# A nanobody against a Nitrosopumilus output domain-containing protein

The target was a Nitrosopumilus output domain-containing protein from Nitrososphaerota.

Target sequence: MDSSFEPYRLAVISYVELVLMRRGNTNYHLVLARLGSLYDCKIGDCYDHPQYLKTVLKDVYGEEYTSIISQIKSYLGELADVQEVIDFFKIMET

Starting nanobody (VHH), numbered sequentially like the target: DVQLVESGGGLVQPGGSLRLSCAASGRTFDTVFMGWFRQAPGKEREFIGAISWVSGSTYYALSEYGRFTISRDNSKNTLYLQMNSLRPEDTAVYYCAAPERGLFTRAEYYDYWGQGTLVTVSS

Here is the predicted structure of the unmutated complex.
Amino acid sequence: MDSSFEPYRLAVISYVELVLMRRGNTNYHLVLARLGSLYDCKIGDCYDHPQYLKTVLKDVYGEEYTSIISQIKSYLGELADVQEVIDFFKIMET
Amino acid sequence: DVQLVESGGGLVQPGGSLRLSCAASGRTFDTVFMGWFRQAPGKEREFIGAISWVSGSTYYALSEYGRFTISRDNSKNTLYLQMNSLRPEDTAVYYCAAPERGLFTRAEYYDYWGQGTLVTVSS
Repeated sequence: MDSSFEPYRLAVISYVELVLMRRGNTNYHLVLARLGSLYDCKIGDCYDHPQYLKTVLKDVYGEEYTSIISQIKSYLGELADVQEVIDFFKIMET
Repeated sequence: DVQLVESGGGLVQPGGSLRLSCAASGRTFDTVFMGWFRQAPGKEREFIGAISWVSGSTYYALSEYGRFTISRDNSKNTLYLQMNSLRPEDTAVYYCAAPERGLFTRAEYYDYWGQGTLVTVSS
């Protein structure tokens, strides 16, 4: 079995990446760079560290943060109702 | 809309290998995942695996572990399924597909489907 055995992780992080990339490659790559420099963390690992992602996204996107979270949740559909994913977004939304 | 066209199916002997292709066109940036499915005669459509178009990370159904590999070529907007150690039980129509949203492990989430390519594994 490989690291993609957990499909919730792959889905959530992939939709995060999609939303960021559609808003512009410059800021997407800035997020990746800041996660690396501040937390030694890849974006794929941020499923386990939502607080890191929250801090970096707020720093890069400012007032757009809330709309970004809403857009990510819209891509998840019914997956947003899974408890593990709910817990992830509780941290992202506080 | 996304259009998907599979190719590379055919007749192959047991133990052989085959590489399927799926050419994607249209609004492919609206679909972050692409998956492979197959349907054998008289059976339900079966999930094989999926890949994130953005990261290249893959997820496979446990039953196909180790024999099949999904990959992509972003410059050609093309998805591949490399199938090795083929068995007669692998005979099926193979489909590539893409969901607009949600999870990627079930056919019900997939909105776009190719026409399919037939793979026959026979001695």

All structures and binding outcomes here were predicted from models of the interface, and none was measured.

## 1. R101Y/T105I

With R101Y/T105I, the binder was predicted to rank far below the starting design, which served as the first reference. In the binder's CDR3, R101 had rested against target Y75 and T105 against target P7. The mutant could not be placed reliably on the target, so its contacts were unknown. Losing the flexible cation or the small hydroxyl group might have mattered, but neither change could be blamed separately.

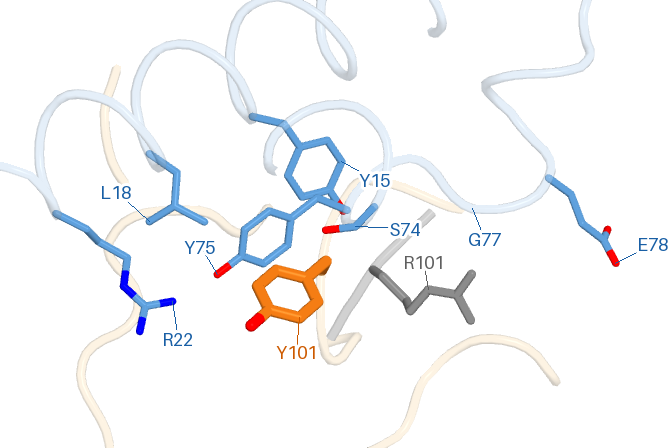
R101Y overlaid on the earlier design's pose near target Y15, S74, Y75 and E78, with the old side chain gray, the new one orange and target residues blue. These views use one predicted model apiece and draw its polar contacts as dashes; a bond that most other predictions lack is treated as absent in the text.

## 2. F33Y/R101G

The F33Y/R101G mutant's predicted affinity fell sharply. F33, in CDR1, had lain against L10, A11, S14 and Y15 on a target helix, and R101 against target Y75. No dependable binding mode emerged. Tyrosine may have pushed a hydroxyl into a largely nonpolar patch, while glycine removed a packing side chain and may have loosened CDR3. Either could have caused the loss.

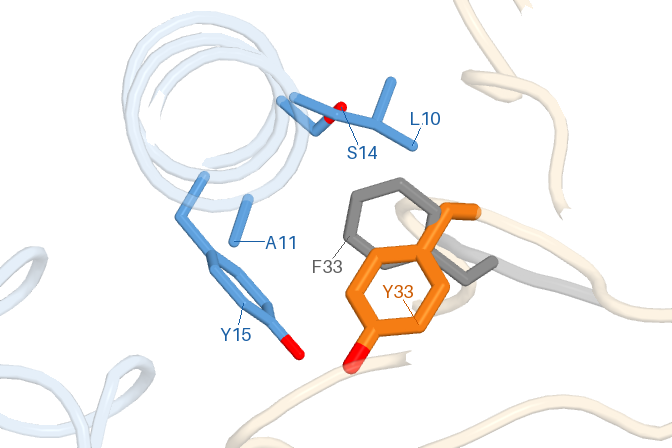
F33Y beside target L10, A11, S14 and Y15.

## 3. V54I

With V54I, the binder was expected to grip the target better. In CDR2, valine had touched target E17 and M21. Isoleucine kept these neighbors and also reached target L18, suggesting that its extra carbon filled out a hydrophobic patch on the helix. The gain came despite the loss of a hydrogen bond from binder S52 to target S14, and the mutant became the reference.

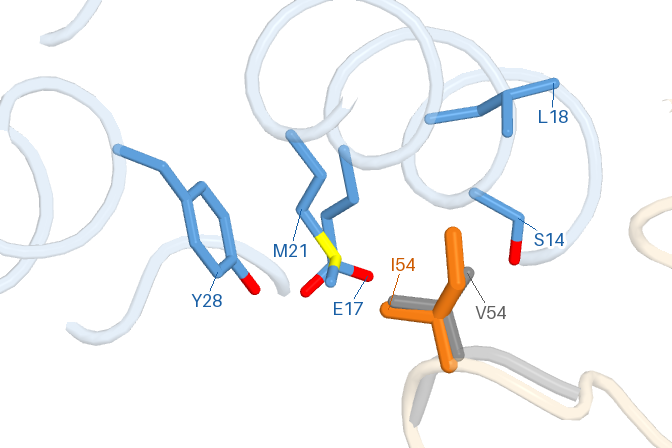
V54I among target S14, E17, L18, M21 and Y28.

## 4. P99L

For P99L, the predicted outcome was a gain of affinity. The CDR3 proline had made no lasting contact with the target, and leucine only grazed target Y15. Elsewhere, binder S52 regained its hydrogen bond to target S14 and binder Y109 met target E78, while binder V32 and F33 drew away from target S14 and Y15, respectively. The benefit was probably indirect, with the loop settling differently once free of the proline ring. The change was carried forward.

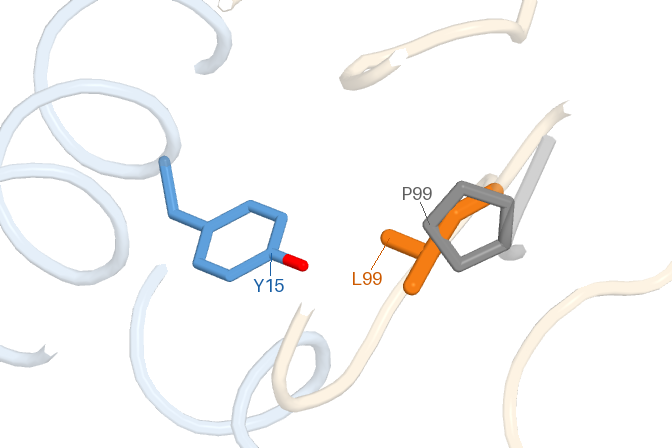
P99L next to target Y15.

## 5. Y109S

Bearing Y109S, the binder was predicted to bind more strongly. The CDR3 tyrosine had leaned on target E78, which serine scarcely reached. However, binder L103 now packed against E78, giving up target P7, and binder R106 formed a salt bridge with the same glutamate. Removing the bulky ring apparently opened the carboxylate to a better, positively charged partner. This mutant became the reference.

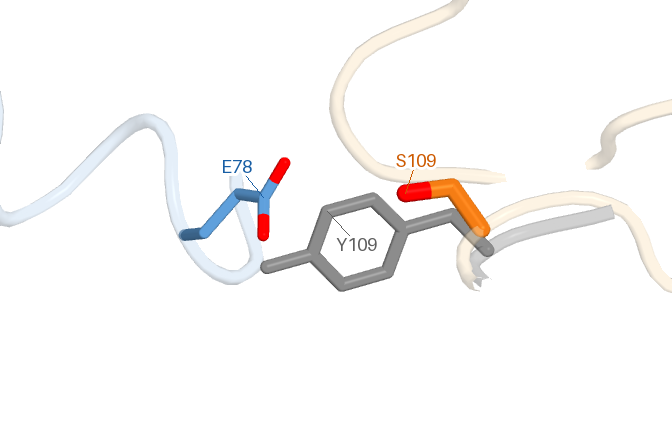
Y109S beside target E78.

## 6. Y59L

With Y59L, the binder ranked alongside the reference in predicted binding. In CDR2, tyrosine had covered target E6 and P7. Leucine kept those contacts and added target F5, which binder L62 also reached. The wider contact brought no clear benefit, but the position seemed able to do without an aromatic ring or a hydroxyl. The reference kept Y59.

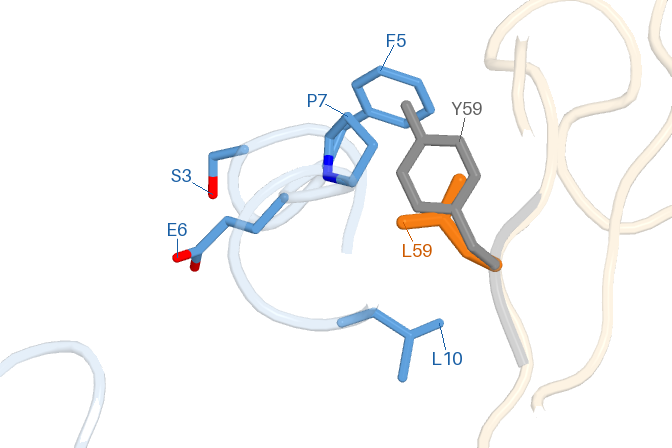
Y59L near target F5, E6, P7 and L10.

## 7. S57W

The S57W mutant's computed affinity decreased, and the change was dropped. Serine at this CDR2 position had only brushed target L10, and the much larger tryptophan did no more. The indole thus earned no new packing, although the contacts did not explain why the mutant fared worse.

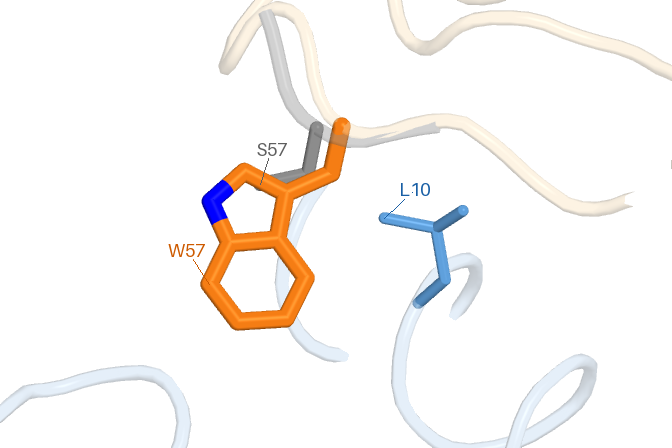
S57W next to target L10.

## 8. R101G/F104P

With R101G/F104P, the binder was expected to grip the target far less well. In CDR3, R101 had lain against target Y75 and hydrogen-bonded to the backbone of target S74, while F104 had covered target P7, L10 and A11. The mutant had no trustworthy placement. It lacked these large side chains, and glycine and proline could each have distorted the loop, so the cause could not be assigned to either change.

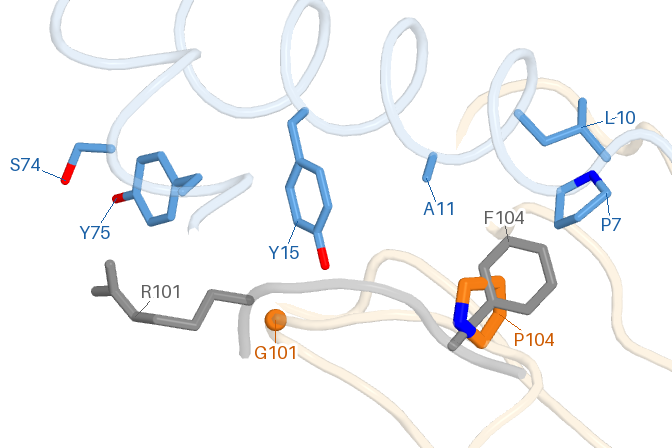
R101G/F104P with target P7, L10, A11, Y15, S74 and Y75.

## 9. V32P

Bearing V32P, the binder was predicted to bind less strongly. The CDR1 valine had contacted target Y15. Proline touched target L18 as well, and binder F33 recovered its contact with target Y15, so the contacts alone did not account for the decline. Proline restricts the backbone and lacks an amide hydrogen, which may have strained the loop. V32 was retained.

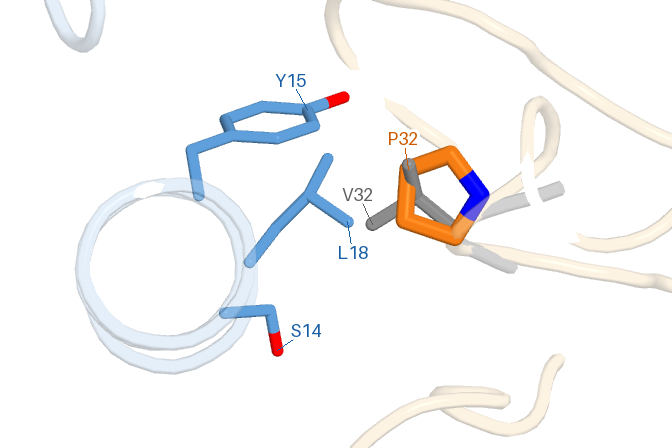
V32P facing target S14, Y15 and L18.

## 10. G102W

For G102W, the prediction was a large loss of affinity. The backbone of this CDR3 glycine had hydrogen-bonded to target Y15 and to the backbone of target Y75. Tryptophan preserved that bonding and added contact with G77 in a target loop, but binder L103 lost its packing against target E78. Where the main chains approached so closely, a bulky residue probably fitted only at the cost of strain. The reference kept its glycine.

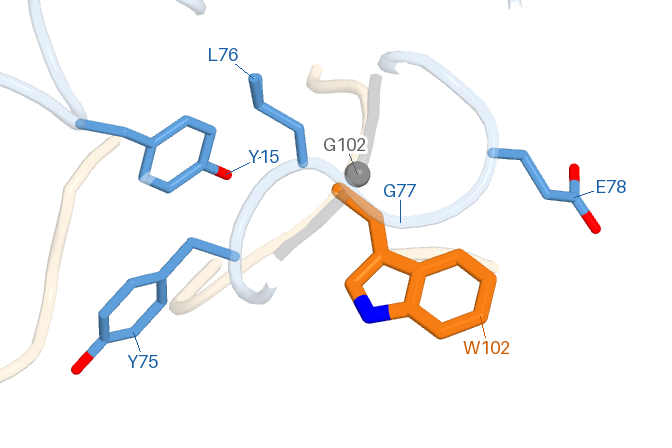
G102W among target Y15, Y75, L76, G77 and E78.

## 11. S52K

With S52K, the binder was predicted to rank far below the reference. Like the CDR2 serine, lysine hydrogen-bonded to target S14, and it also packed against that residue and formed a salt bridge with target E17. Meanwhile, binder I54 lost contact with target E17 and L18. The long side chain seemed to displace its neighbor, and the new ion pair may not have repaid the lost packing and the cost of shedding water. The change was discarded.

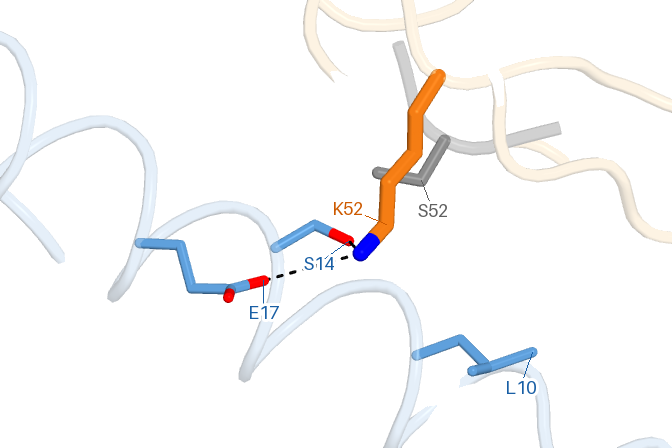
S52K near target L10, S14 and E17.

## 12. S55L

The S55L mutant's modelled affinity decreased. In CDR2, serine had made only glancing contact with target L10 and E17, whereas leucine pressed against target I13, S14 and E17. A plausible cost was that leucine covered a hydroxyl and a carboxylate without offering either a hydrogen bond. The reference was unchanged.

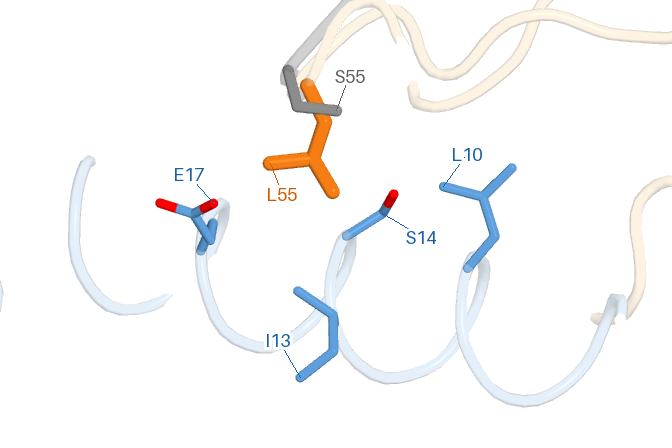
S55L beside target L10, I13, S14 and E17.

## 13. S55N/Y59W

With S55N/Y59W, the binder was expected to grip the target better. Where S55 had hardly reached the helix, asparagine hydrogen-bonded to target S14 and E17, the polar residues that leucine had merely covered. Tryptophan kept the contacts of Y59 with target E6 and P7 and extended to target F5, while binder L103 returned to target P7. Because Y59L had reached F5 without benefit, the amide was an appealing explanation, but neither change was tested alone. Both entered the reference.

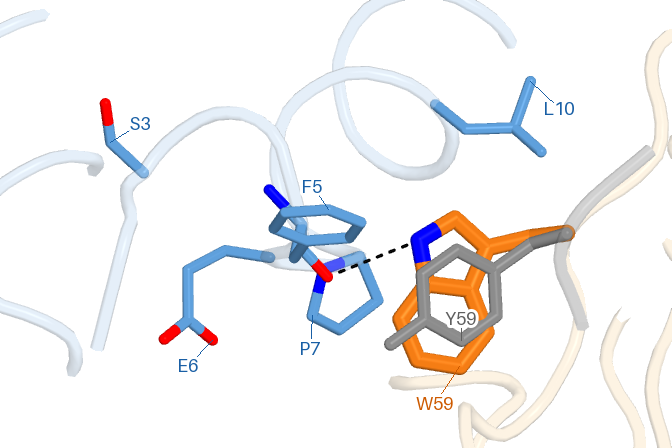
Y59W near target F5, E6, P7 and L10.

## 14. F29Y

For F29Y, the predicted outcome was essentially no change in affinity. In CDR1, F29 already lay against target R22 and hydrogen-bonded to it through the backbone. Tyrosine kept this arrangement and added side-chain hydrogen bonding to the arginine. That may simply have replaced comparable bonding to water, and F29 stayed in the reference.

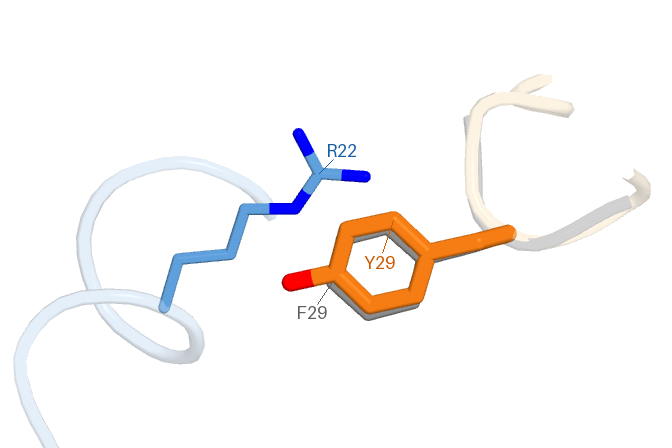
F29Y next to target R22.

## 15. S52T

Bearing S52T, the binder was computed to bind less strongly. Serine had hydrogen-bonded to target S14, but threonine only skimmed that residue and target L10. Binder N55 also lost its bond to target S14, and binder F29 its backbone bond to target R22, although binder W53 gained contact with target L18. As with lysine, extra bulk here appeared to disturb nearby interactions, even when it was just a methyl group. S52 was kept.

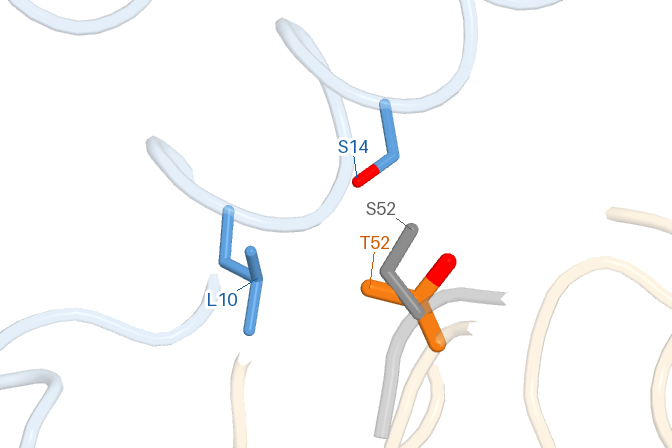
S52T beside target L10 and S14.

## 16. F104V

With F104V, the binder was predicted to rank far below the reference. The CDR3 phenyl ring had spanned target P7, L10 and A11, and with valine no reliable complex was obtained. Hydrophobic character alone seemed insufficient, probably because valine was too short to cover the patch. The same shortfall could have contributed to the result for R101G/F104P.

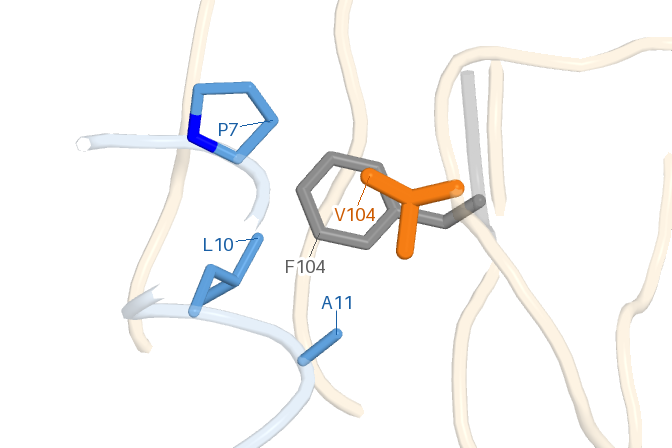
F104V facing target P7, L10 and A11.

## The resulting design and the target's preferences

The best design was mutant 13, which carried V54I/S55N/Y59W/P99L/Y109S relative to the start. It ranked far above the starting nanobody in predicted binding, and its interface was modelled with confidence.

Final sequence: DVQLVESGGGLVQPGGSLRLSCAASGRTFDTVFMGWFRQAPGKEREFIGAISWINGSTWYALSEYGRFTISRDNSKNTLYLQMNSLRPEDTAVYYCAALERGLFTRAESYDYWGQGTLVTVSS

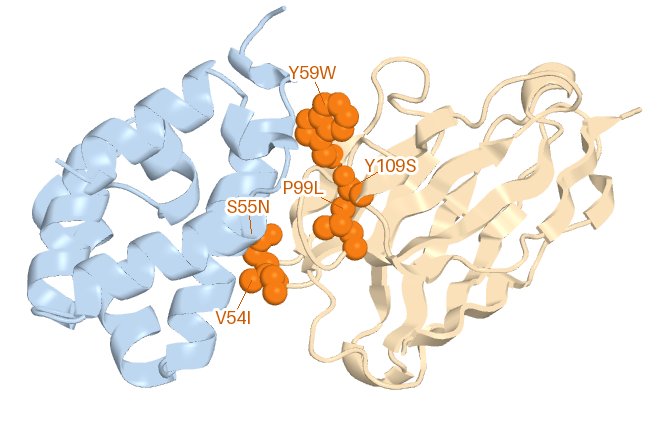
The whole final complex, with the target pale blue, the binder pale orange and the side chains that differ from the start as orange spheres.

The predictions favored a binder that covered the target's nonpolar helical surface. Binder F104 lay over target P7, L10 and A11 and appeared to need its large ring, with binder F33 and L103 packing nearby. Isoleucine was preferred to valine at binder position 54, beside target L18 and M21, while position 59 accepted different large hydrophobic side chains.

At polar sites, the predictions favored partners that fitted without crowding: binder S52 for target S14, and N55, introduced together with W59, for target S14 and E17. A small residue at binder position 109 seemed to let R106 pair with target E78, and glycine was preferred at 102, where the backbone bonded to target Y15 and Y75. Binder D30 paired with target R22 but was never varied. Every mutant lacking binder R101 fared far worse, though each carried a second change.

The predictions disfavored added bulk at binder positions 52, 57 and 102, leucine at 55, proline at 32 and a smaller side chain at 104. Several of these changes added contacts and still lowered predicted affinity, so a new contact seemed useful only when it suited the local chemistry and the shape of the loop.